Nanobody mutations against an NYN domain-containing protein

The binder, a nanobody, covers a surface of helices, strands and loops on an NYN domain-containing protein from the Terrabacteria group. All structures and binding effects here are computed, so they are plausible estimates rather than measurements.

Target sequence: MQRRMVLIDIENFNGGNVDTLEKAAWCKQRIESLLNLQPHDQLVVGVDASCVFNVADIWTGSLIRCGYGPNGADLMLLREFDEKLVERFDECIIVSGDKIFTHAVARLRQMGQTVTVLAHPDSISPYLVNAASKVILSRDELPNWWGHVQILHDNIKSI

Starting binder: QVQLQESGGGLVQAGGSLRLSCAASGNISSIFLMGWYRQAPGKERELVASILYDGRTRYADSVKGRFTISRDNAKNTVYLQMNSLKPEDTAVYYCAAIVSPDGPFRLGRESSYDYWGQGTQVTVSS

Numbering is sequential along each chain. Each step mutates the reference, the best binder so far, and only an improvement is carried forward.

1. What does L52I do in CDR2? Predicted binding is greatly reduced. The binder's leucine rests against V52 and F53 of a target helix, whereas the isoleucine variant cannot be placed with confidence. The two side chains are equally large and hydrophobic, so shape probably matters here.

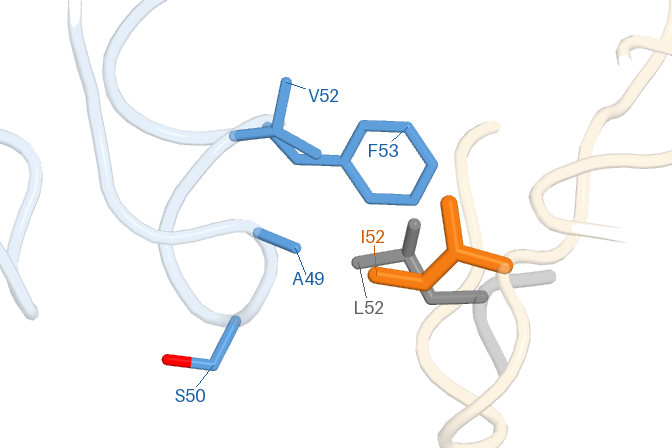
L52I near target A49, S50, V52 and F53, with the old side chain gray, the new one orange and target residues blue. The close-ups each come from a single predicted structure, whose polar contacts are dashed; the discussion ignores those that don't recur across predictions.

2. How does Y53I, also in CDR2, fare? It sharply reduces predicted binding. The binder's tyrosine lies against target loop residues A49 and Y68, and with isoleucine no reliable complex emerges. A short, branched side chain may be unable to cover what the flat ring does.

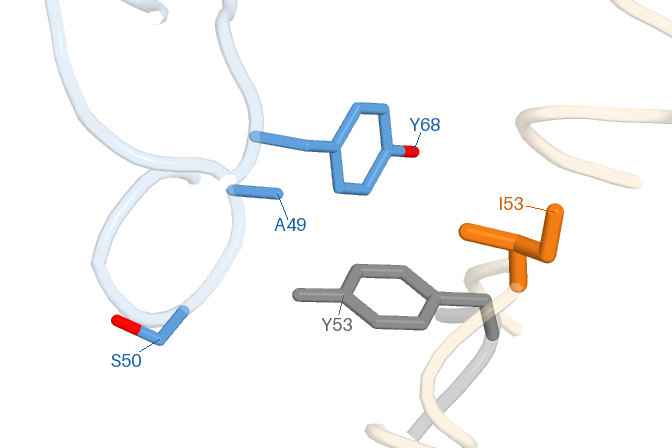
Y53I with target A49, S50 and Y68.

3. What about F105I in CDR3? Predicted binding is strongly reduced. The binder's F105 nestles against target V52, I64 and C66, and forms a backbone-to-backbone hydrogen bond with I64. Isoleucine leaves the binding position uncertain, perhaps because it fills less of this hydrophobic patch.

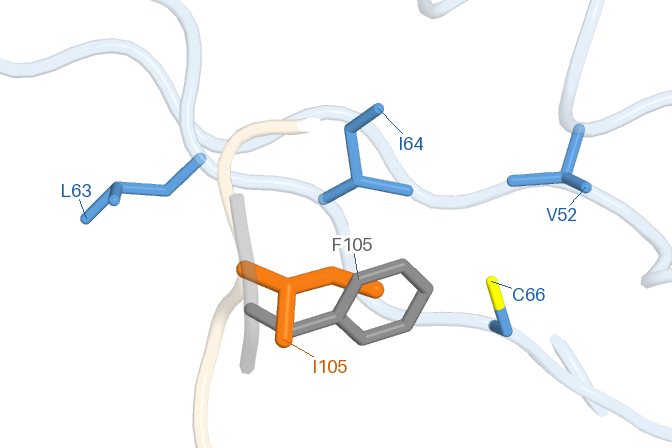
F105I with target V52, L63, I64 and C66.

4. And F105M? Here too, predicted binding is greatly reduced. Methionine is long and flexible, yet it gives no dependable arrangement in place of the ring's contacts with target V52, I64 and C66. Hydrophobicity alone seems insufficient.

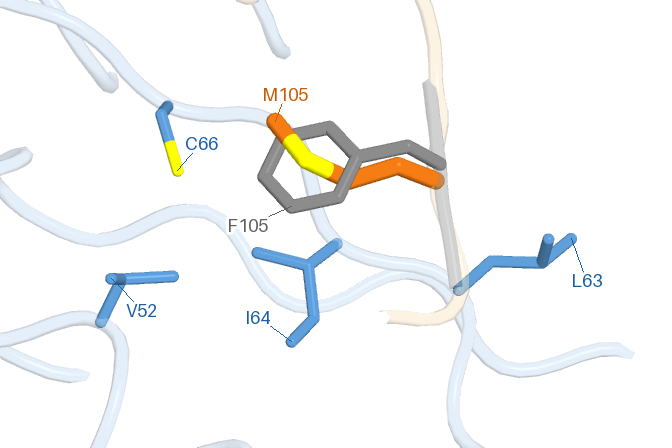
F105M beside target V52, L63, I64 and C66.

5. What follows from G103R in CDR3? Predicted binding is improved, and this variant becomes the reference. Glycine only grazes target I64, R65 and M76, and arginine just brushes I64 and R65. Elsewhere, binder P101 gains contact with target Y68, while binder F32 loses target A49. The arginine's own contacts do not explain the gain, which may come from a shift in the loop.

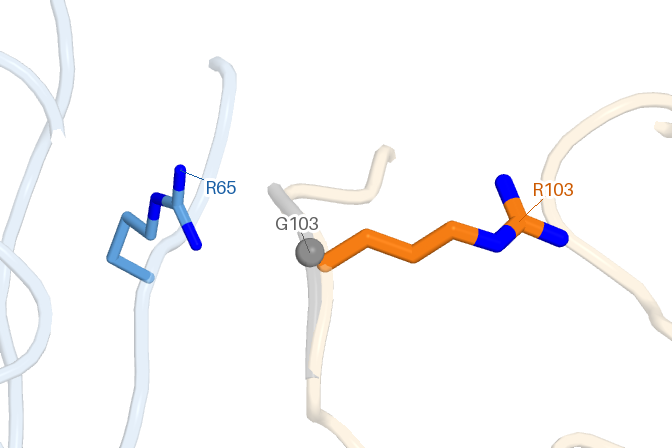
G103R with target R65.

6. How does P104A, next along CDR3, compare? Predicted binding is essentially unchanged, so proline stays. Alanine touches target strand residues L63 and R65 just as proline does, although binder R106 loses contact with target S62. Proline's rigid ring appears dispensable.

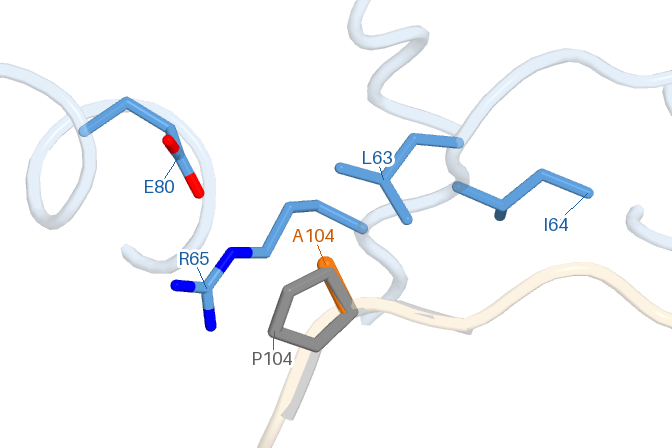
P104A with target L63, I64, R65 and E80.

7. What happens with L33Y in CDR1? The result is a large reduction in predicted binding. Tyrosine meets target F53, as leucine does, but other contacts disappear: binder S50 with target F53, binder R58 with target D57, and binder P101 with target C66. The bulkier ring may push the surrounding surfaces apart.

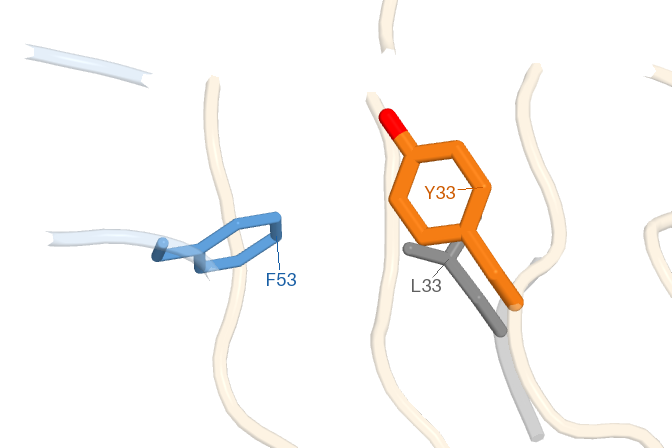
L33Y with target F53.

8. What does F105V do in CDR3? Predicted binding is severely reduced. The phenylalanine's fit against target V52, I64 and C66 gives way to an uncertain complex. Valine, isoleucine and methionine all behave alike, suggesting that this patch needs a broad aromatic ring.

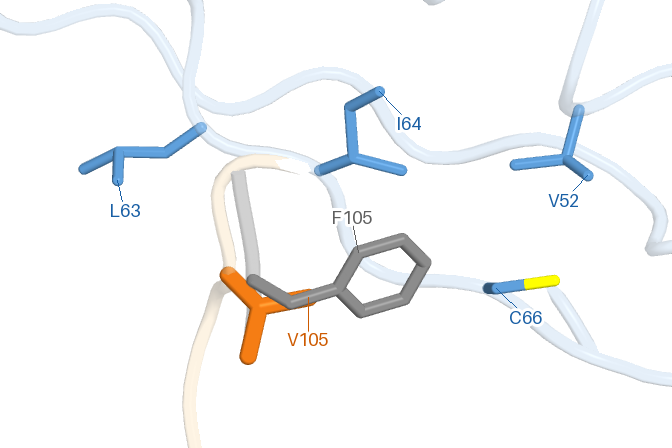
F105V among target V52, L63, I64 and C66.

9. Does T57V in CDR2 make a difference? It leaves predicted binding about the same and is not kept. Threonine and valine both merely skim target F53. With so little contact, trading a hydroxyl for a methyl group probably matters little.

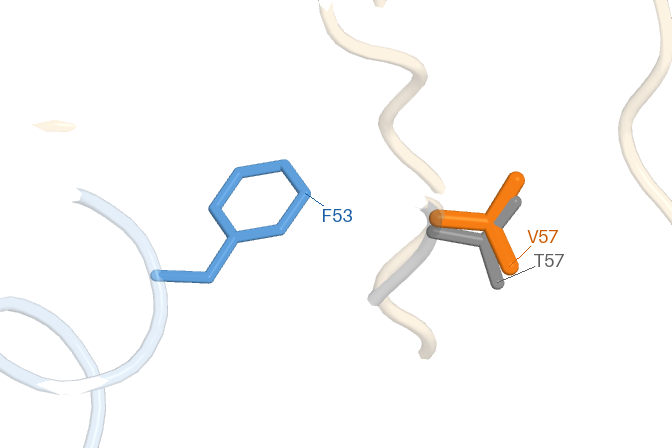
T57V with target F53.

10. How does L52Y fare in CDR2? Predicted binding is greatly reduced. Leucine's contacts with target V52 and F53 have no trustworthy counterpart, because the variant's placement is unclear. A large ring with a polar tip may not suit this hydrophobic spot.

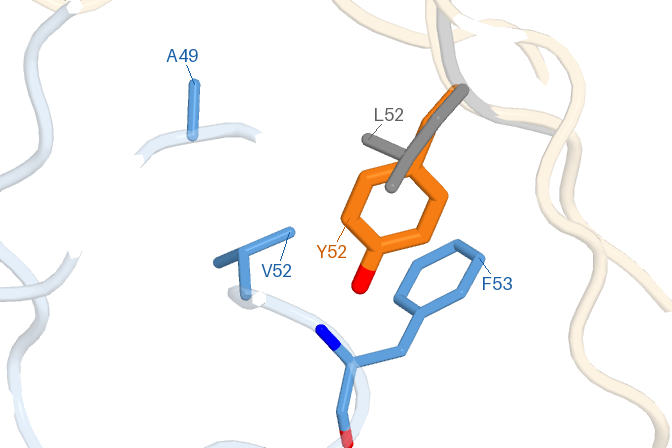
L52Y laid onto the earlier design's pose, with target A49, V52 and F53.

11. What comes of F32D in CDR1? It reduces predicted binding by a wide margin. In the reference, the binder's phenylalanine leans on target C66, while the aspartate variant has no well-defined position. Losing a nonpolar ring and bringing a charge to that surface could both be costly.

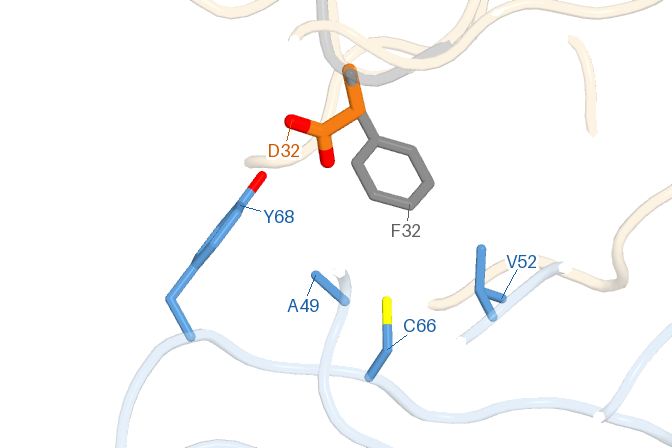
F32D laid onto the earlier design's pose, with target A49, V52, C66 and Y68.

12. What is the effect of R106W in CDR3? Predicted binding is markedly reduced, a large loss. The binder's arginine lies along target G61, S62 and L63 and hydrogen-bonds to the G61 backbone. Tryptophan keeps all of this, so the contacts do not account for the result. Arginine's charge or flexibility may matter.

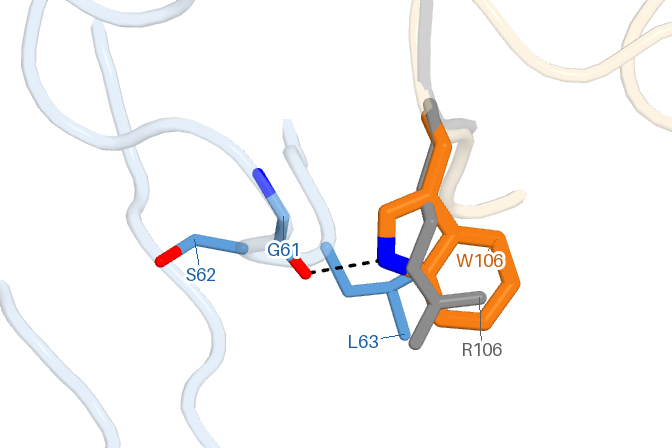
R106W with target G61, S62 and L63.

13. What about R58Y in CDR2? Predicted binding is reduced. Tyrosine retains arginine's contacts with target helix residues F53 and D57, but cannot form its salt bridge to D57. The lost charge and the rigid new ring change together, so this step cannot separate their effects.

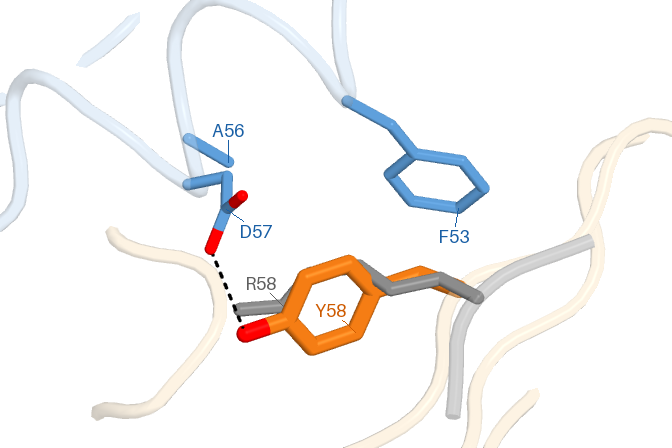
R58Y with target F53, A56 and D57.

14. How does R106F compare in CDR3? It reduces predicted binding, though less than tryptophan does. Phenylalanine still touches target S62 and L63, but loses both the contact and the hydrogen bond with G61. Since tryptophan keeps that bond and fares worse, a likelier shared cause is replacing a flexible, charged chain with a bulky ring.

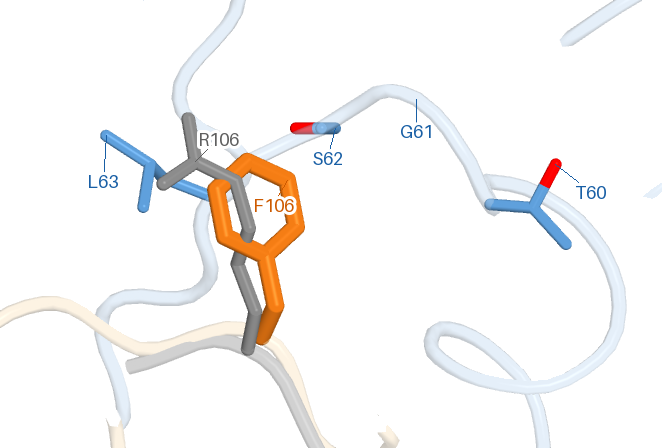
R106F with target T60, G61, S62 and L63.

15. What does R56K do in CDR2? Predicted binding is improved, and the new reference carries it alongside G103R. Like arginine in the preceding reference, lysine touches target F53 and hydrogen-bonds to the backbone of target S50. The change is nearby, where binder Y53 now contacts target S50 and also bonds to its backbone. The slimmer lysine may give that tyrosine room to settle.

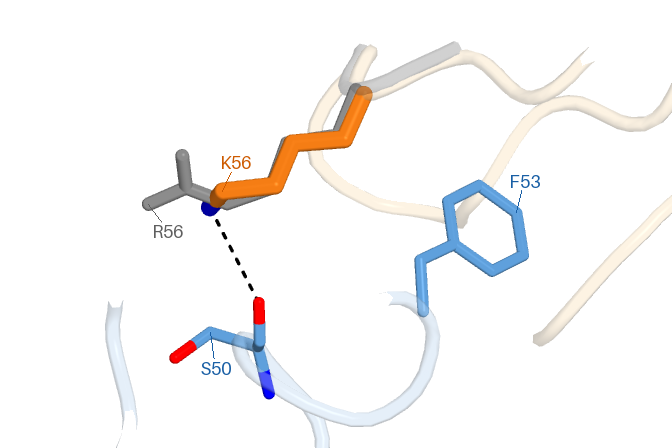
R56K with target S50 and F53.

16. What happens with L52F in CDR2? Predicted binding is heavily reduced. Where leucine sits against target V52 and F53, phenylalanine yields no convincing complex. Tyrosine's hydroxyl is therefore unlikely to be the whole problem in step 10. Taken with isoleucine, these results suggest a space that closely matches leucine's shape.

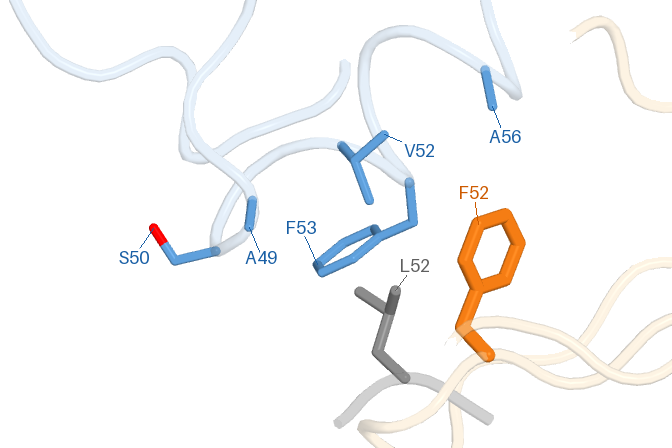
L52F with target A49, S50, V52, F53 and A56.

17. How does R58L fare in CDR2? Predicted binding holds roughly steady, so arginine stays. Leucine keeps the contacts with target F53 and D57 without the salt bridge, while binder K56 loses its contact with target F53. The salt bridge thus seems dispensable, and tyrosine's cost in step 13 more likely reflects its bulk or shape.

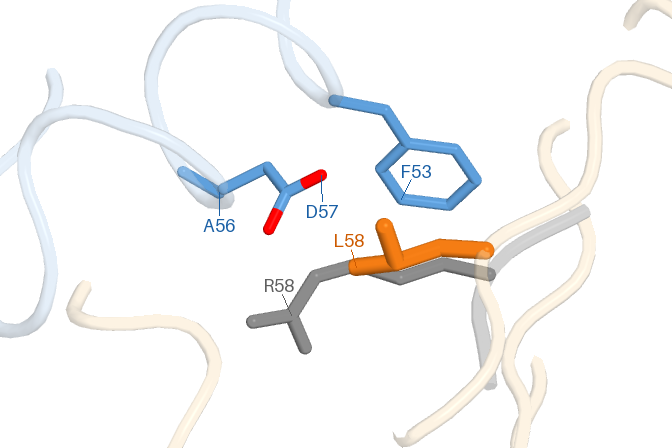
R58L beside target F53, A56 and D57.

The best design overall is the one from step 15, with G103R and R56K. Its predicted binding is greatly improved over the start, and its interface is modelled with confidence.

Final binder: QVQLQESGGGLVQAGGSLRLSCAASGNISSIFLMGWYRQAPGKERELVASILYDGKTRYADSVKGRFTISRDNAKNTVYLQMNSLKPEDTAVYYCAAIVSPDRPFRLGRESSYDYWGQGTQVTVSS

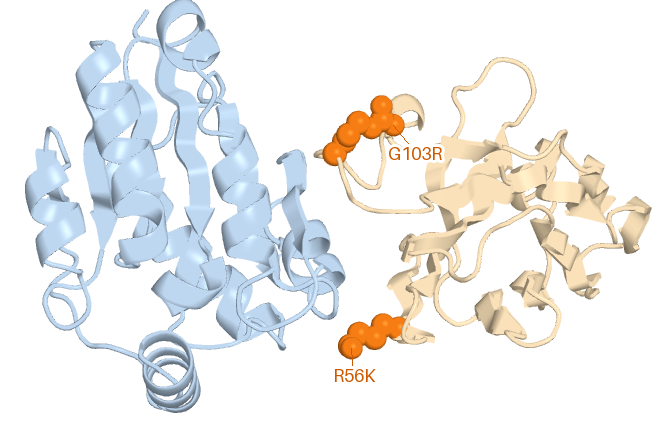
The whole final complex, with the target pale blue, the binder pale orange and the side chains that differ from the start as orange spheres.

The predictions favor a closely fitted hydrophobic center. On the binder, that means L52 against target V52 and F53, L33 against target F53, and the ring of F105 against target V52, I64 and C66. Binder F32 and Y53 supply further rings near target A49, C66 and Y68. Binder L107 also meets target F53 and A56, but is untested.

Around this center, the predictions favor long, positively charged binder side chains: lysine at 56 by the target S50 backbone, arginine at 106 along target G61 to L63, and arginine over glycine at 103, though its role is unclear. The binder tolerates valine at 57, leucine at 58 and alanine at 104 without predicted gain.

The binder changes they disfavor are aromatic rings at 33, 52, 58 and 106, isoleucine at 52 or 53, aspartate at 32, and aliphatic replacements at 105.